# Designing an antibody Fv against a RelE/ParE family toxin

The target is a type II toxin-antitoxin system RelE/ParE family toxin from Methylobacterium: MQIFALPRFSKDAAKAGVDDAVLASAVARAESGLIDAHLGLCLIKQRVPRPGQGRSGGFRTILFHKRNERAVFLYMFPKNVRANVTTGELDALRDFAAILAGLTDEAFDRLARQQGWKVVPDEHADKDLSQ

The starting Fv, with heavy (HC) and light (LC) chains each numbered sequentially: VH: QVQLQESGPGLVKPSETLSLTCAVSGHSIFGIADDGWIRQPPGRGLEWIGSIGPSDSTDTNPSLKSRATISVDTSKNQFSLKLNSVTAADTAVYYCAREYLFIDSIYYWGQGTLVTVSS VL: DIQLTQSPSFLSASVGDRVTIICRASQGIGAYLAWYQQKPGKAPKLLIYAAFLLRSGVPSRFSGSGSGTEFTLTISSLQPEDFATYYCQQSYSEPYTFGQGTKVEIK

All structures and binding effects here are computed, not measured, and may be mistaken.

## HC glycine 31 to aspartate, HC phenylalanine 102 to histidine, LC tyrosine 49 to histidine

Q: What's the verdict on this mutant?

A: Very unfavourable, with much weaker predicted binding. Originally, HC Gly31's backbone hydrogen-bonds to target Tyr75, while HC Phe102 and LC Tyr49 both lie against target Phe96. The mutant has no reliable pose, so the cause stays open.

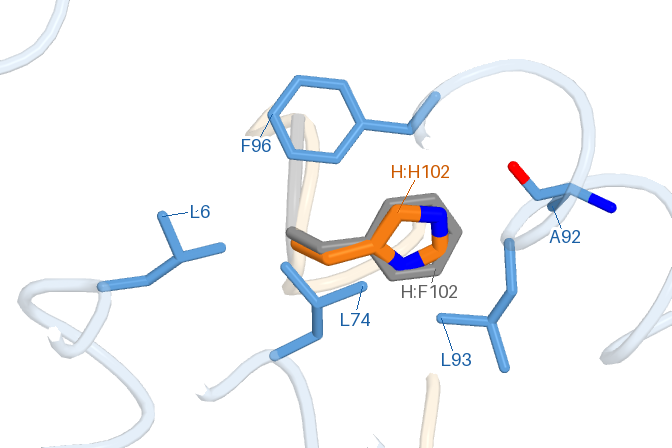
HC phenylalanine 102 (gray) to histidine (orange), with target Ala92, Leu93 and Phe96 (blue). In every panel, a dashed line is a polar contact in that particular model; only those that persist from model to model count as bonds in the text.

## HC isoleucine 32 to serine, LC tyrosine 32 to valine, LC alanine 50 to glutamine

Q: Does this mutant gain or lose affinity?

A: It is predicted to lose much affinity. HC Ile32 normally contacts target Tyr75, Glu89 and Leu93, and LC Tyr32 hydrogen-bonds to target Gln115; LC Ala50 is peripheral. No dependable pose emerges, but shrinking two contact residues plausibly hurts.

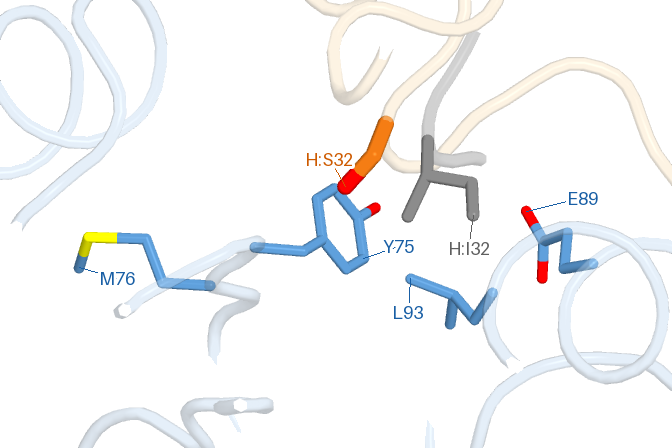
HC isoleucine 32 to serine, overlaid on the earlier pose, with target Tyr75, Glu89 and Leu93.

## HC histidine 27 to leucine, HC phenylalanine 102 to isoleucine, LC tyrosine 49 to threonine

Q: What is the consequence for binding?

A: Reduced predicted binding. The pose shifts, and HC Leu27 lacks histidine's hydrogen bond to target Thr86. HC Ile102 keeps target Phe96 but trades Ala92 and Leu93 for Leu6. The short LC Thr49 no longer reaches target Phe96 or Ile99.

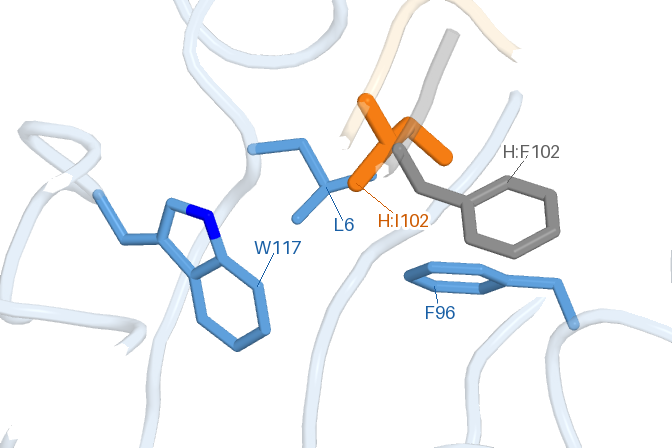
HC phenylalanine 102 to isoleucine in the new pose, with target Leu6 and Phe96.

## HC isoleucine 32 to tyrosine, LC glycine 30 to lysine, LC tyrosine 32 to phenylalanine

Q: How do these substitutions fare?

A: Very poorly: modelled binding falls sharply. HC Tyr32 may crowd isoleucine's site beside target Tyr75, LC Lys30 adds charge near target Gln114, and LC Phe32 lacks a hydroxyl for target Gln115. Without a trustworthy pose, these remain guesses.

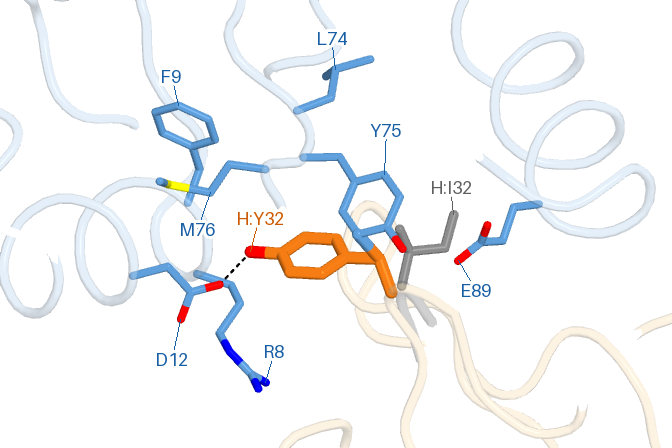
HC isoleucine 32 to tyrosine, with target Tyr75 and Glu89.

## HC phenylalanine 102 to valine

Q: Does affinity rise or fall?

A: Predicted affinity falls steeply, and no convincing pose remains. This single substitution suggests that valine, although hydrophobic, cannot replace a broad ring against target Ala92, Leu93 and Phe96.

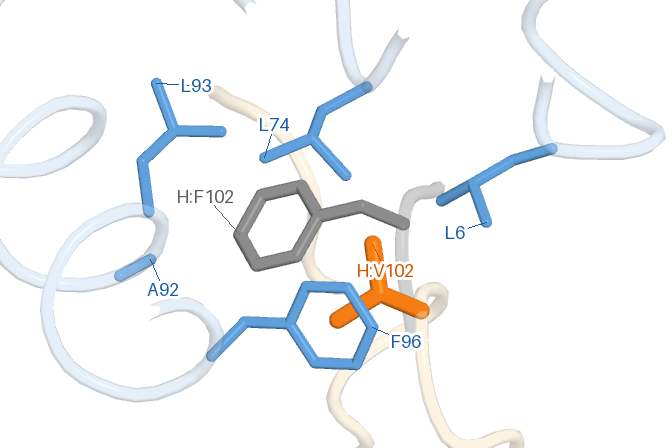
HC phenylalanine 102 to valine, with target Ala92, Leu93 and Phe96.

## HC phenylalanine 102 to leucine, HC tyrosine 108 to leucine, LC tyrosine 49 to aspartate

Q: What happens to binding?

A: It is predicted to be greatly reduced, with the pose uncertain. HC Tyr108 had no lasting contact, so likelier causes are losing two rings from target Phe96 and placing LC Asp49's charge beside that hydrophobic surface.

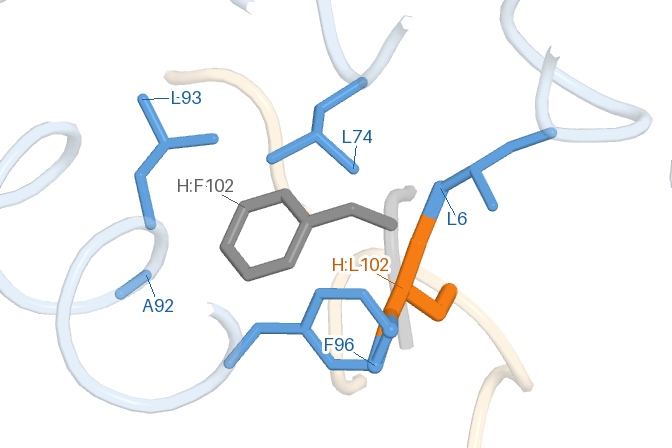
HC phenylalanine 102 to leucine, with target Leu93 and Phe96.

## HC glycine 31 to valine

Q: What's the verdict here?

A: Favourable: predicted binding improves. Glycine offered a backbone hydrogen bond to target Tyr75; valine nestles against target Tyr75, Glu89, Ala92 and Leu93, probably burying more nonpolar surface. The pose shifts, bringing HC His27 to target Asp91. This becomes the current lead.

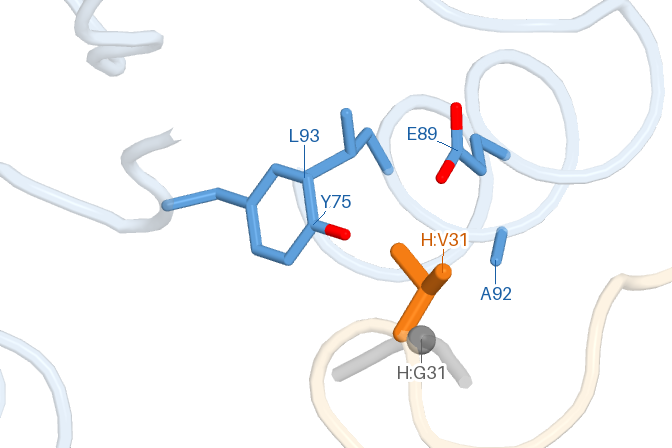
HC glycine 31 to valine in the new pose, with target Tyr75, Glu89, Ala92 and Leu93.

## HC glycine 26 to histidine, HC valine 31 to asparagine, LC phenylalanine 52 to glutamate

Q: Is affinity gained or lost against the current lead?

A: Much is lost, the prediction says. In a shifted pose, HC His26 gains packing on target Gly88 and Ala92, and LC Glu52 forms a salt bridge with target Arg110. These apparently cannot offset polar HC Asn31 abandoning valine's patch and HC His27 leaving target Asp91.

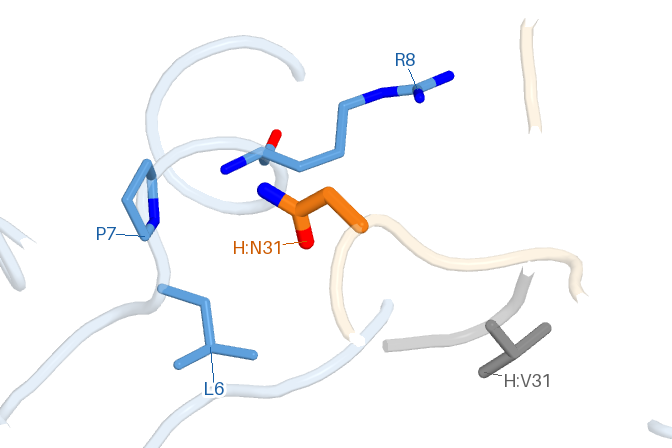
HC valine 31 to asparagine in the new pose, with target Leu6, Pro7 and Arg8.

## HC serine 28 to glutamine, HC isoleucine 103 to leucine, LC leucine 53 to tyrosine

Q: How does binding respond?

A: Predicted binding drops greatly. In the current lead, HC Ser28 hydrogen-bonds to target Gly88 and Glu89, HC Ile103 meets target Leu111, and LC Leu53 meets target Leu103 and Ala107. Bulkier replacements may clash, but no credible pose confirms this.

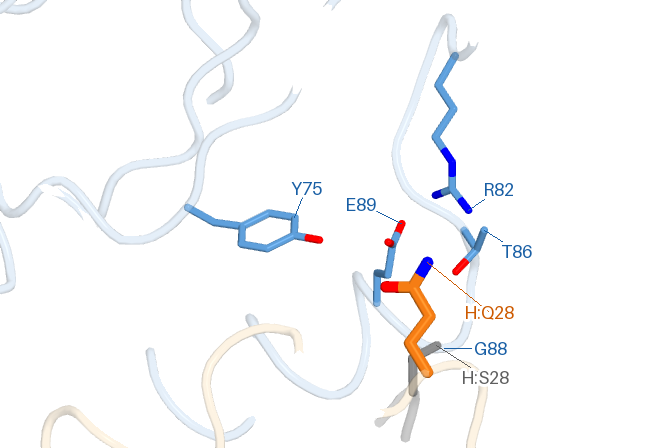
HC serine 28 to glutamine, overlaid on the earlier pose, with target Gly88 and Glu89.

## HC histidine 27 to tyrosine, HC leucine 101 to tyrosine, HC phenylalanine 102 to isoleucine

Q: How should we judge this mutant?

A: Unfavourable, with weaker modelled binding. HC Tyr101 adds target Tyr75 to its Arg8 contact, and HC Ile102 moves from target Pro7 and Arg8 to Leu93 and Phe96. However, HC Tyr27 and Ser28 lose their hydrogen bonds to the target helix as the pose shifts, a plausible cost.

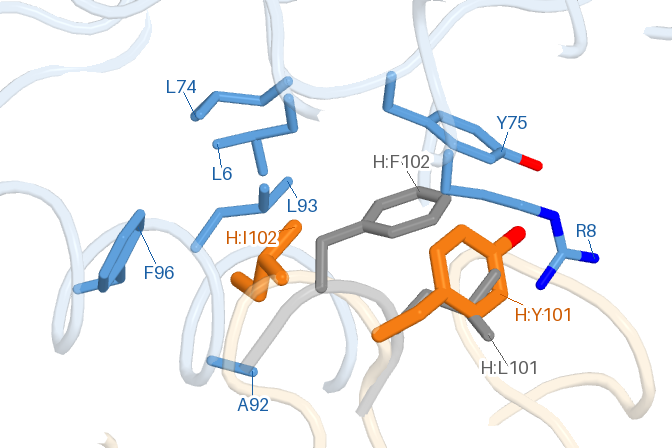
HC phenylalanine 102 to isoleucine and leucine 101 to tyrosine in the new pose, with target Arg8, Tyr75 and Phe96.

## HC isoleucine 32 to leucine, HC phenylalanine 102 to histidine, LC glycine 30 to leucine

Q: Does this mutant gain or lose affinity?

A: It gains predicted affinity. In a shifted pose, HC Leu32 moves from target Phe96 to Tyr75 and Leu93. HC His102 leaves target Leu6, Pro7 and Arg8 to cover Ala92, Leu93 and Phe96, its polar ring also hydrogen-bonding to Ala92's backbone. LC Leu30 only grazes the target. Credit cannot be divided, and all three enter the current lead.

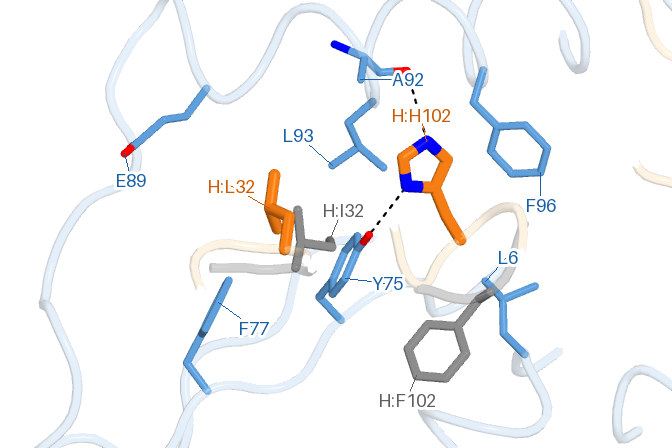
HC phenylalanine 102 to histidine and isoleucine 32 to leucine in the new pose, with target Tyr75, Ala92 and Phe96.

## HC leucine 32 to proline, LC tyrosine 32 to phenylalanine, LC tyrosine 49 to lysine

Q: What is the effect on binding?

A: Greatly reduced predicted binding, in a different pose. HC Pro32, lacking an amide hydrogen, loses the backbone bond to target Tyr75. LC Phe32 leaves target Gln115 for Phe96, Ile99 and Leu111, and LC Lys49 trades target Phe96 for a salt bridge with Asp95.

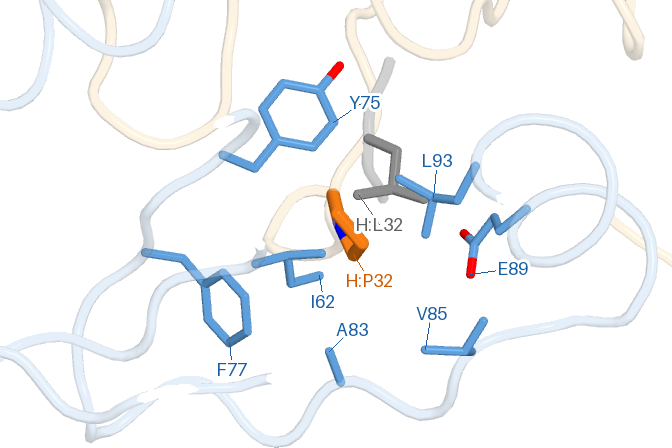
HC leucine 32 to proline, with target Tyr75 and Leu93.

## LC alanine 31 to glutamine

Q: What's the verdict on this substitution?

A: Strongly unfavourable for predicted binding. Glutamine contacts target Gln114 and Gln115 but loses alanine's backbone-to-backbone hydrogen bond with Gln114, while LC Phe52 loses target Arg110. The longer side chain may prevent a close approach.

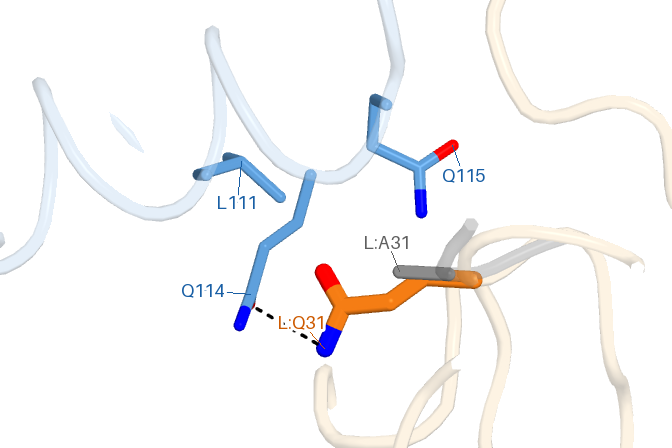
LC alanine 31 to glutamine, with target Gln114 and Gln115.

## HC phenylalanine 30 to arginine, HC leucine 101 to proline, LC alanine 31 to serine

Q: Does affinity go up or down?

A: Up, by prediction. Small, polar LC Ser31 preserves alanine's backbone bonds and adds hydrogen bonds to target Gln114 and Gln115. HC Pro101 keeps target Arg8 and Tyr75, HC position 30 still makes no stable contact, and HC Leu32 gains target Val85. Serine's contribution is plausible but not isolated. All three join the current lead.

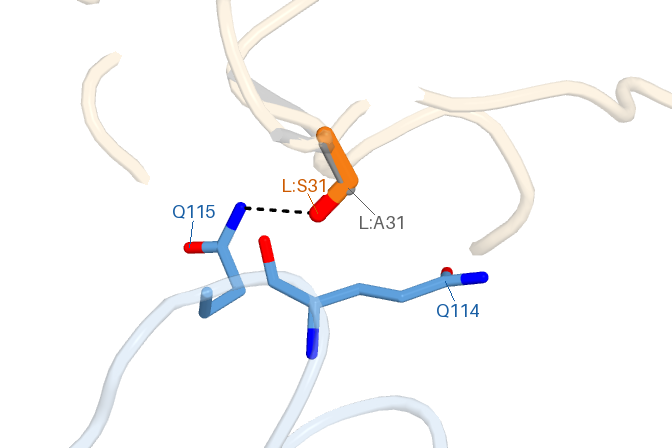
LC alanine 31 to serine, with target Gln114 and Gln115.

## HC tyrosine 100 to leucine, HC tyrosine 107 to aspartate, LC phenylalanine 52 to leucine

Q: What follows for binding?

A: Reduced modelled binding. HC Leu100 and Asp107 merely brush target Ala92, where both tyrosines rested, and the hydrogen bond to target Asp95 disappears. LC Leu52 loses target Arg110 and Leu111. The smaller side chains seem to lack reach.

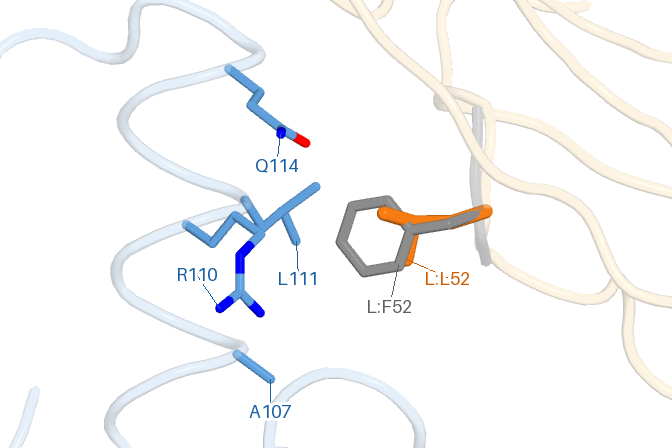
LC phenylalanine 52 to leucine, with target Arg110, Leu111 and Gln114.

## HC leucine 32 to phenylalanine

Q: How does this substitution fare?

A: Unfavourably, with weaker predicted binding. Phenylalanine keeps leucine's contacts with target Tyr75, Phe77 and Val85 and adds Ile62 and Glu89. The contacts do not explain the loss; perhaps the ring fits too tightly.

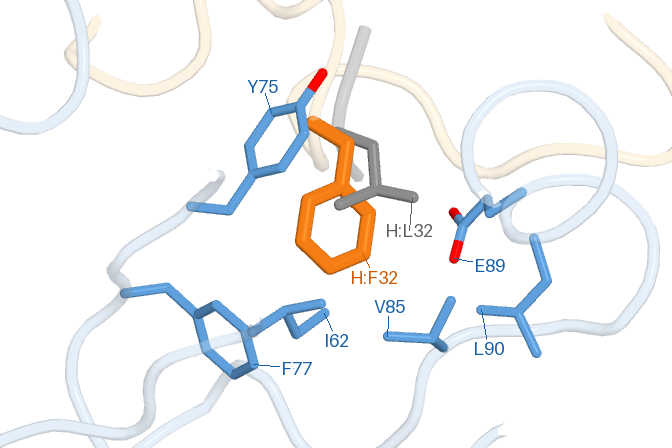
HC leucine 32 to phenylalanine, with target Ile62, Tyr75, Phe77 and Val85.

## HC tyrosine 100 to arginine

Q: Is affinity gained or lost?

A: A large loss is predicted. Arginine exchanges tyrosine's packing on target Ala92 for a salt bridge with target Asp95. The pose shifts, loosening HC His27 and Ser28 from target Glu89, which probably outweighs the new charge pair.

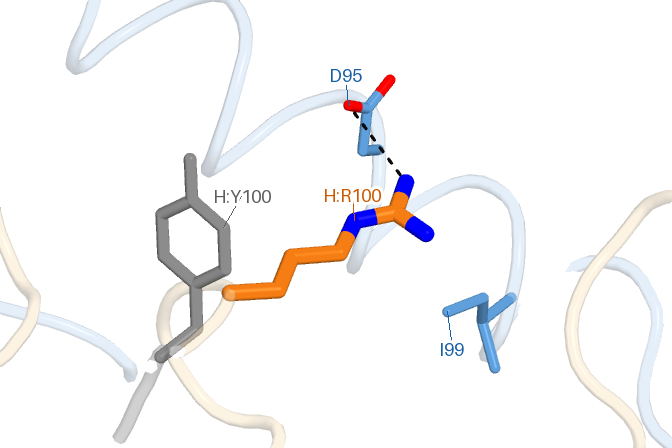
HC tyrosine 100 to arginine in the new pose, with target Asp95 and Ile99.

## The final design and what the target wants

The best design has a confidently modelled interface and far better predicted binding than the start. It carries HC Arg30, Val31, Leu32, Pro101 and His102, with LC Leu30 and Ser31: VH: QVQLQESGPGLVKPSETLSLTCAVSGHSIRVLADDGWIRQPPGRGLEWIGSIGPSDSTDTNPSLKSRATISVDTSKNQFSLKLNSVTAADTAVYYCAREYPHIDSIYYWGQGTLVTVSS VL: DIQLTQSPSFLSASVGDRVTIICRASQGILSYLAWYQQKPGKAPKLLIYAAFLLRSGVPSRFSGSGSGTEFTLTISSLQPEDFATYYCQQSYSEPYTFGQGTKVEIK

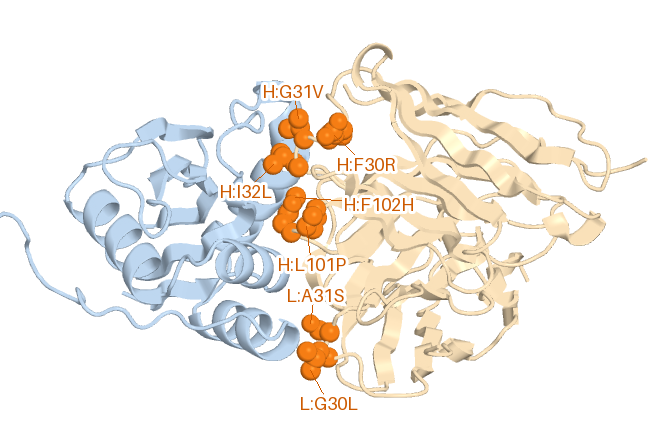
The final complex, with the target pale blue, the binder pale orange and substituted side chains as orange spheres.

The predictions favor rings along the target helix bearing Ala92, Leu93 and Phe96: HC Tyr100, His102 and Tyr107, and LC Tyr49. Beside it, they favor moderately sized hydrophobic residues, HC Val31 against target Glu89 and HC Leu32 against target Tyr75, Phe77 and Val85. HC His27 and Ser28 supply hydrogen bonds to target Gly88 and Glu89, and HC Asp34 pairs with target Arg8.

At target Gln114 and Gln115, they favor a small hydrogen-bonding residue at LC 31, next to LC Tyr32. LC Phe52 and Leu53 cover target Leu111 nearby.

They disfavor aliphatic residues at HC 102, aromatic bulk at HC 32, a long side chain at LC 31, and trading aromatic packing for salt bridges, although several of these changes appear only in combination.